Target, a bacterial DUF2703 domain-containing protein: MNTKTLDLLFLEVDMSNSGKKSCAACDTVTEKLDSTLKVAQPILAEAGYEVRVNRILVSTIEQANQLGFYASPTLRLADAEVSPLHVPGSDARVWHWGGKEFSDPPVGMLLDLLLRGVPKDVDTLKDRELREIPEYVKNYLLPDGRSSEASCRSCG

Starting design, an 81-residue minibinder: NAIKEFLKLFIEFFKEQKENGGEDIEEAYFEFLDLFELAVRKLPNLKEKIYRQLRIQARKYLDEEEYEVIMKRYEEYRRRQ

In silico complex, binder last:
């Protein structure tokens, strides 16, 4: 049986300059993640997956920019990511998920992250992403090969 | 049993959404359905075990209104599959 590793990145800010080892929010996420994995990992293993948690300490602004790290902590698995909102002047974090606000990371959010990390079903055409053809490509496909300036130039 | 504990998480998630949001049971159901559908889709080899265990855990831990919302609407979803 081939077991596929799901590499979950746990990104947290380096608190060394403030004299702390970690932030309270990071400790809370660690606890919630551990408890969620205790229940989820056996099921994932039965399906052929093993979750490996990789902690990354973000120590510089350059490193943060390279990793796309904008909130501490950040959990990232494959194409999925969850992170909190920071309240200026407070140690508190606000987690937005499912249209609701939470002071602590909800277990459903963590479970959703883990499940999204499982590879898509290869046999379904629904895994085909619905993509918009960029406007500049549409313009080349027109009979003249060009359209008006009104076409969005900055659309991603 | 791992599947039993896994589905208990889903049931507790549903109850948490219902209580925490202050919204009606409909919103809690939609959040539950989204997460549950994801699990079934991502773990197809466990699909039937997950369906069976959901029914058992829902009957065990949900009140009558909660059970009706989850199971009736979920049966409609399954019928379309």
């Amino acid at each position: 049986m081939n077991t596929k590793t799901l590499d979950l990145l746990f990104l947290e800010v380096d608190m060394s300059n403030s004299g702390k080892k970690s932030c309270a929010a990071c400790d809370t996420v660690t606890e919630k993640l551990d408890s969620t994995l205790k229940v989820a990992q056996p099921i994932l293993a039965e399906a052929g997956y093993e979750v490996r948690v990789n902690r990354i300490l973000v120590s510089t602004i350059e490193q943060a920019n390279q990793l796309g790290f904008y909130a501490s902590p950040t959990l990232r698995l494959a194409d999925a990511e969850v992170s909190p909102l920071h309240v200026p002047g407070s140690d508190a974090r606000v987690w937005h998920w499912g249209g609701k606000e939470f002071s602590d990371p909800p277990v459903g959010m963590l479970l959703d992250l883990l499940l999204r990390g499982v590879p898509k079903d290869v046999d379904t055409l629904k895994d085909r992403e619905l993509r918009e053809i960029p406007e500049y490509v549409k313009n080349y496909l027109l009979p003249d090969g060009r359209s008006s300036e009104a076409s969005c130039r900055s659309c991603g | 049993n791992a599947i039993k504990e896994f589905l208990k998480l889903f049931i507790e998630f549903f109850k948490e959404q219902k209580e925490n949001g202050g919204e009606d049971i409909e919103e809690a159901y939609f959040e539950f359905l989204d997460l549950f559908e994801l699990a079934v889709r991502k773990l197809p080899n466990l699909k039937e075990k997950i369906y069976r265990q959901l029914r058992i855990q829902a009957r065990k831990y949900l009140d009558e209104e909660e059970y009706e919302v989850i199971m009736k609407r979920y049966e409609e979803y399954r019928r379309r599959q």

The site combines a target helix bearing V39, I43 and E46, another bearing L111, D112 and L115, and strand residues including W97 and F102. The binder covers it mainly with its first two helices. All structures and binding outcomes here are computational estimates, and none has been measured. Each candidate carries mutations in the template, the best binder so far, and is compared with it.

What happens with A2->M and A39->N?

Prediction: The pair is very harmful, leaving no reliable pose. These binder alanines touch target I43 and L115, respectively. Methionine may crowd the first contact, and polar asparagine may suit the second poorly.

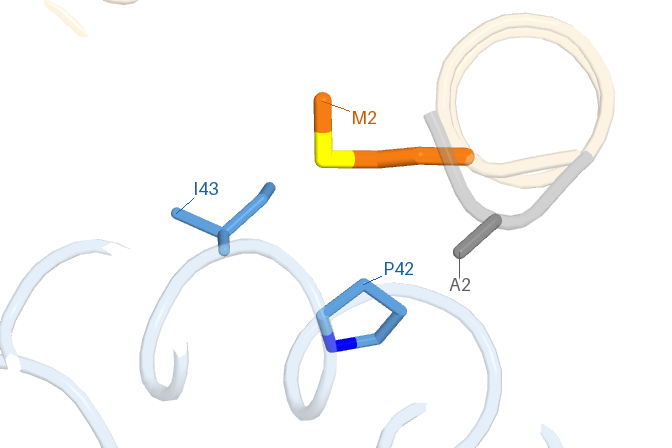
A2->M near target P42 and I43, with the old side chain gray, the new orange and target residues blue, as in every close-up. The close-ups each come from a single predicted structure, whose polar contacts are dashed; the text counts only contacts that most of the models share.

How do F6->Y and L46->F fare?

Prediction: The modelled interface deteriorates sharply, and the binder's placement becomes uncertain. In the template, F6 rests on target A40 and I43, and loop residue L46 on target E46. An added hydroxyl or a bulkier ring could disturb that fit.

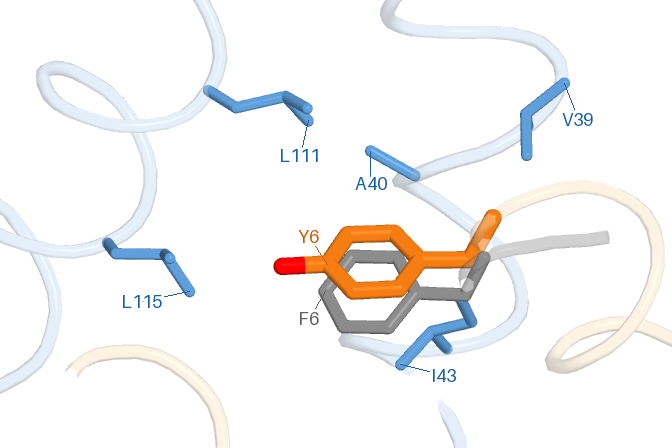
F6->Y amid target V39, A40, I43, L111 and L115.

What about E5->L, N20->W and L43->V?

Prediction: This candidate is far inferior by the score and has no dependable pose. Binder N20 lies against target F102, while E5 grazes target V39 and L43 grazes a nonpolar patch around target L44. These contacts do not single out a cause.

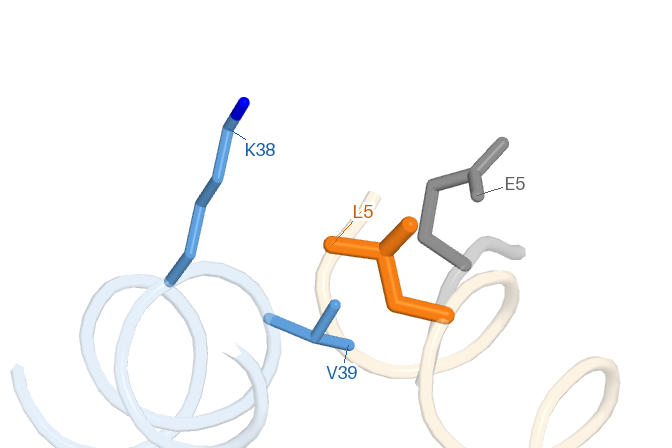
E5->L overlaid on the template's pose, by target K38 and V39.

What follows from F6->Y, F13->Y and L46->I?

Prediction: The modelled interface deteriorates. Binder Y6 trades target A40 for L111, Y13 trades target G108 for P106, and I46 adds target A47. Binder Q17 loses its hydrogen bond to the backbone at target K100. A pose survives, so F6->Y need not abolish one.

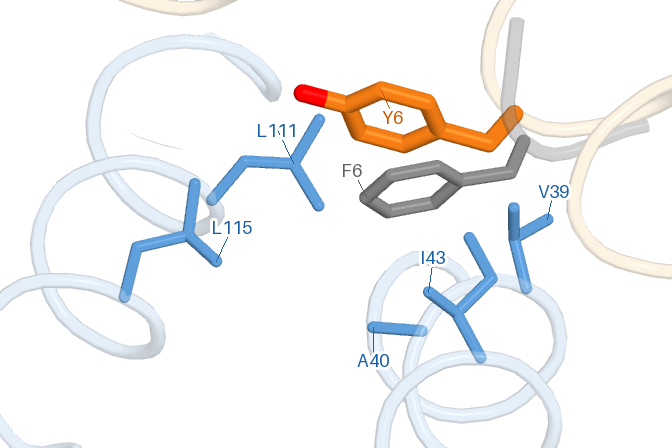
F6->Y with target V39, A40, I43, L111 and L115.

How does the binder respond to F6->A and K42->P?

Prediction: The combination is severely harmful, and no convincing pose emerges. Alanine removes the ring that covers target I43. Proline could distort the second helix, and it cannot make the lysine's hydrogen bonds to the backbone of target R116 and V118.

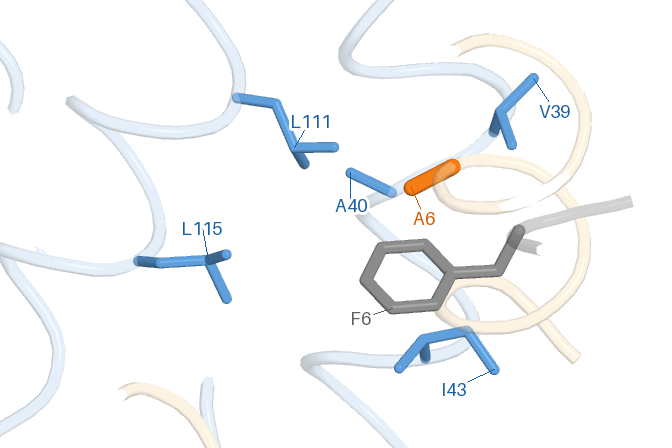
F6->A overlaid on the template's pose, among target V39, A40, I43, L111 and L115.

What do I3->M and R41->D do?

Prediction: Together they are helpful, and this candidate becomes the template. Binder M3 keeps the contact with target I43. R41 has no stable partner, whereas D41 just reaches target K120, so the charge reversal may suit that lysine. Binder L46 gains target A47, although Q17 loses its hydrogen bond.

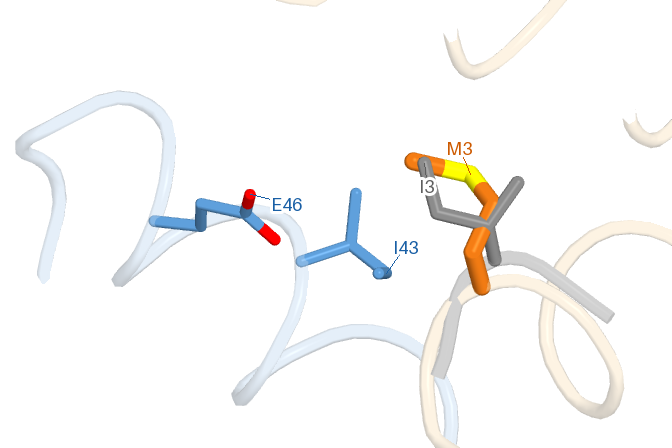
I3->M beside target I43 and E46.

What comes of F10->L, E27->Y and K42->R?

Prediction: The modelled interface improves, and the template takes all three mutations. Binder R42 keeps the hydrogen bonds to the backbone of target R116 and V118 and adds one to L115, despite lying near positively charged target K120. Arginine's multiple donors plausibly suit these carbonyls. Binder L10 touches target L111 more lightly than phenylalanine does, and Y27, like the glutamate, only brushes target G98 and K100. No mutation can be credited alone.

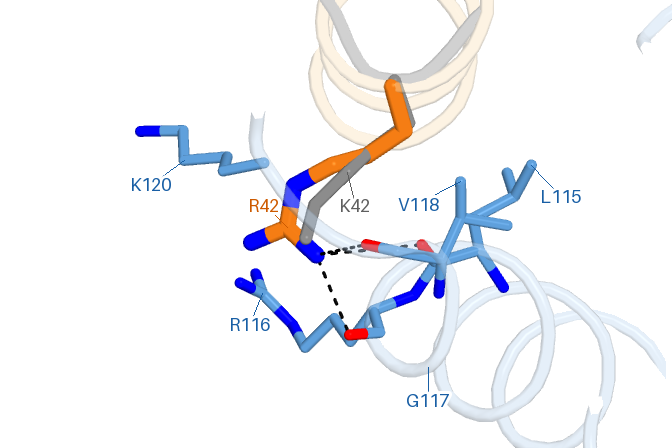
K42->R beside target L115, R116, G117, V118 and K120.

How do L43->M and N45->T compare?

Prediction: They are harmless but bring no gain, so the template stays. Binder M43 retains target L44, A47 and L115 and exchanges V118 for I43, apparently filling the patch much as leucine does. T45 gives up asparagine's hydrogen bond to the backbone of target A47 without evident net cost.

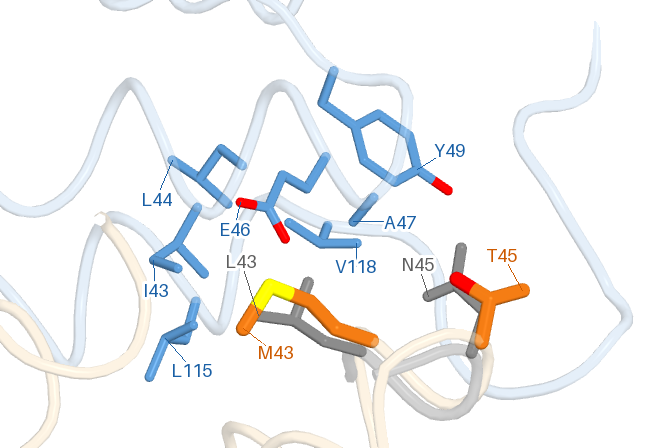
L43->M and N45->T near target I43, L44, A47 and L115.

What is the effect of L10->A and L43->T?

Prediction: The result is markedly inferior by the score. Binder A10 no longer reaches target L111, and T43 keeps only target A47, losing L44, L115 and V118. Binder R42 also drops its bond to target L115. Threonine is probably too short and polar for this patch.

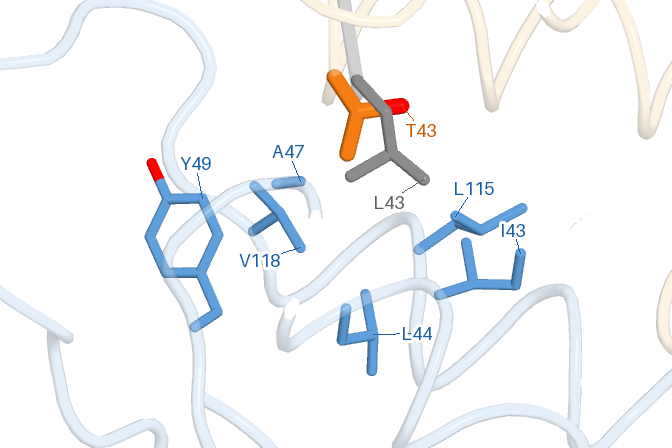
L43->T facing target L44, A47, L115 and V118.

What happens with A2->V, E5->I and F13->P?

Prediction: The modelled interface deteriorates badly. Binder V2 keeps target P42 and I43, and I5 settles on target V39, but P13 loses the ring's contacts with target W97, P106, V107 and G108. Proline may also kink the first helix.

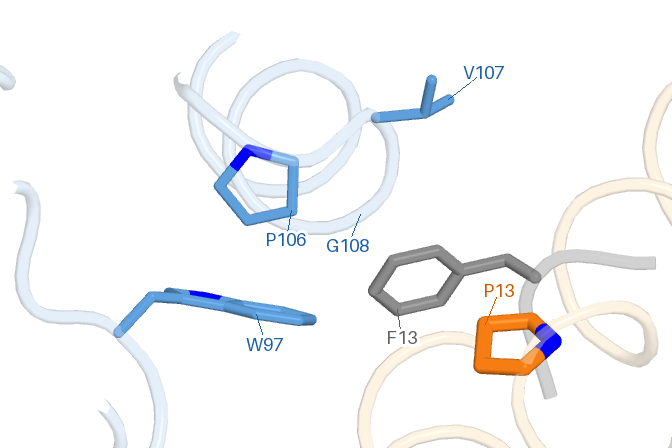
F13->P opposite target W97, P106, V107 and G108.

How do F13->W, L35->Y and L43->P fare?

Prediction: They are very harmful, yielding no trustworthy pose. Tryptophan enlarges the ring by target W97, tyrosine may crowd leucine's place against target G108, L111 and D112, and proline shortens the side chain facing target L44 and L115. Their separate effects are unresolved.

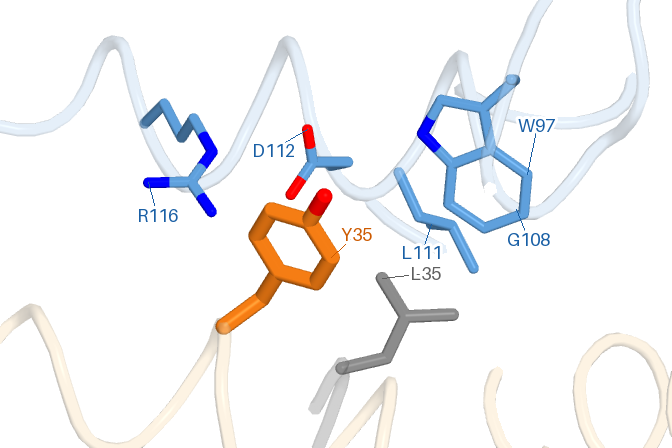
L35->Y overlaid on the template's pose, near target G108, L111 and D112.

What about L10->F and L35->A?

Prediction: By the score, this candidate is much inferior. Binder F10 presses on target L111 again, but A35 loses target G108, L111 and D112 and merely skims L115. Earlier templates accommodate F10, so the missing leucine at 35 is the likelier cause.

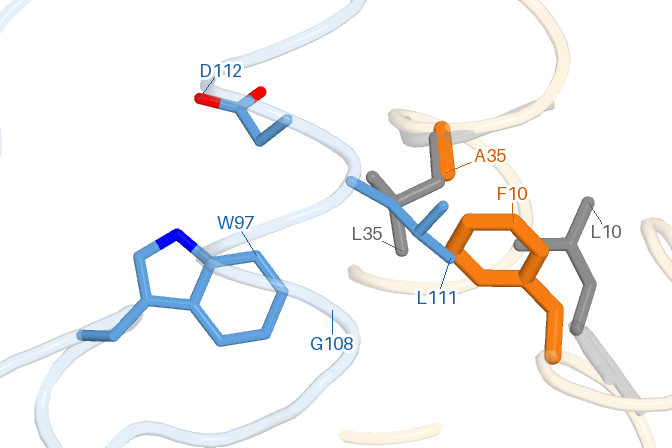
L35->A and L10->F near target W97, G108, L111 and D112.

What follows from L10->Y and R42->W?

Prediction: The modelled interface deteriorates drastically, with no settled pose. Tryptophan cannot reproduce arginine's set of hydrogen bonds to the target backbone, and tyrosine puts a hydroxyl near nonpolar target L111. Either could contribute.

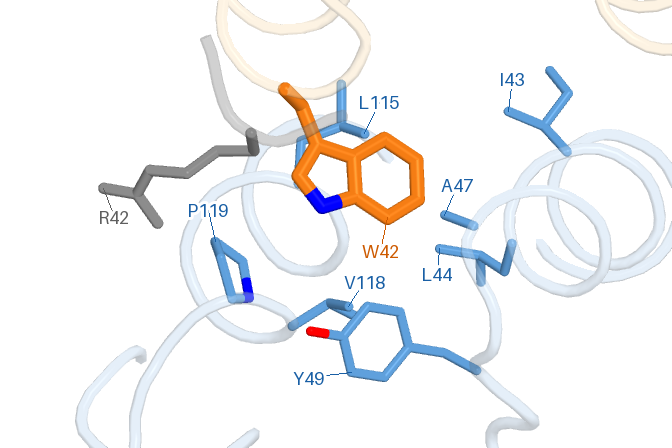
R42->W near target A47, L115, V118 and P119.

What do F13->A and R59->K do?

Prediction: The pair is harmless, and the template is unchanged. Binder A13 retains only target V107, and neither residue at 59 holds a target contact. New contacts may compensate, including a salt bridge from binder E16 to target K32. The ring at 13 thus appears dispensable here.

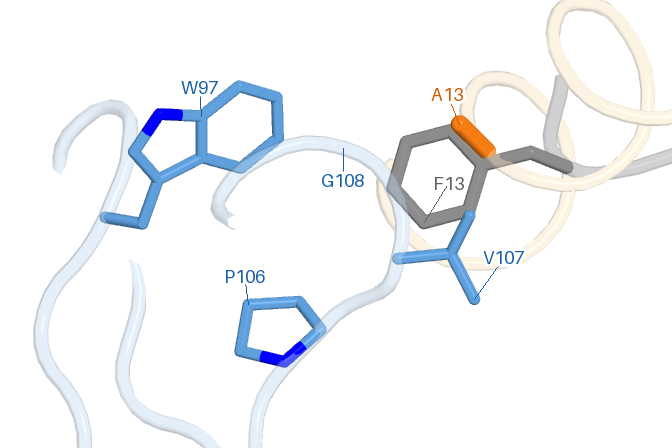
F13->A opposite target W97, P106, V107 and G108.

How does the binder respond to F13->W and D41->Q?

Prediction: The modelled interface holds steady, and neither mutation is kept. Binder W13 preserves the ring's contacts and adds target F102, while Q41 forfeits the salt bridge that the template's D41 makes with target K120. The effects may cancel, or both may be small. This shifts suspicion for the earlier F13->W result toward L35->Y and L43->P.

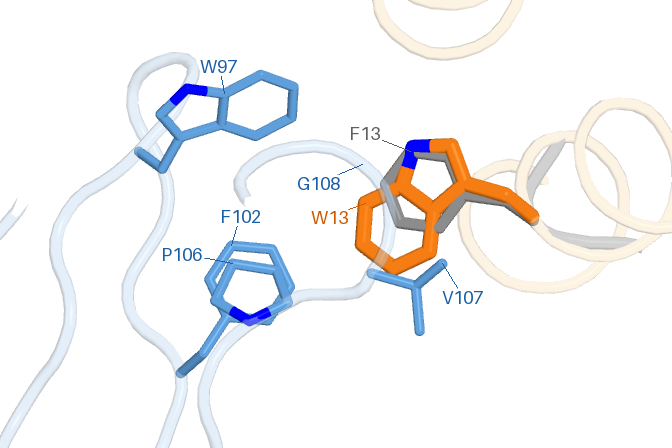
F13->W with target W97, F102, P106, V107 and G108, the template overlaid on the candidate's pose.

What comes of E12->Q, F13->A and D63->S?

Prediction: This candidate is inferior by the score. Binder Q12 gains target V107, A13 only grazes target W97 and G108, and position 63 stays clear of the target. Binder A2 loses target P42 and I43. Since F13->A is tolerated in another combination, it cannot simply take the blame.

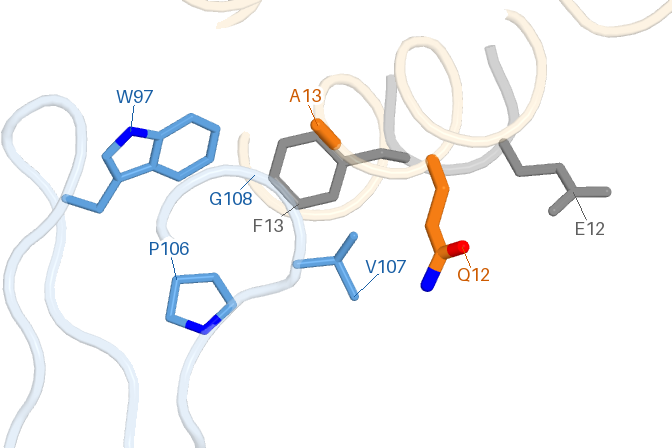
F13->A and E12->Q near target W97, P106, V107 and G108.

The best design overall carries I3->M, F10->L, E27->Y, R41->D and K42->R. It is predicted to be far superior to the start, with a confidently modelled interface.

Final design: NAMKEFLKLLIEFFKEQKENGGEDIEYAYFEFLDLFELAVDRLPNLKEKIYRQLRIQARKYLDEEEYEVIMKRYEEYRRRQ

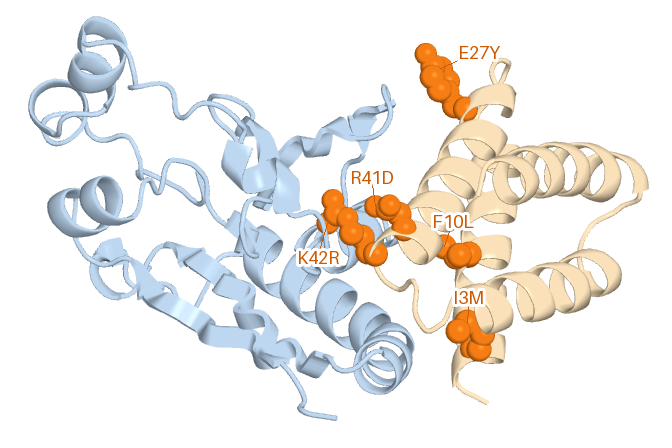
The final complex, with the target pale blue, the binder pale orange and side chains that differ from the start as orange spheres.

For this target, the predictions favor nonpolar cover for both helices, with polar contacts at the edges. Binder A2, M3, F6 and L9 cover the area around target V39 and I43, while L35, L38 and A39 meet the helix bearing target L111 and L115. Leucine is the supported choice at binder 35, and leucine or methionine at 43. Binder 42 favors a long, positively charged hydrogen-bond donor, arginine in the best design, facing the target backbone at L115, R116 and V118. Salt bridges from binder D41 to target K120 and binder K49 to target E46 flank the interface, though the first appears expendable. Binder 13 accepts phenylalanine or tryptophan, and sometimes alanine.

The predictions disfavor proline at binder 13, 42 or 43, tryptophan at 42, alanine or tyrosine at 6, 10 or 35, and valine or threonine at 43. Each appears only alongside other mutations, so these cautions remain inferences.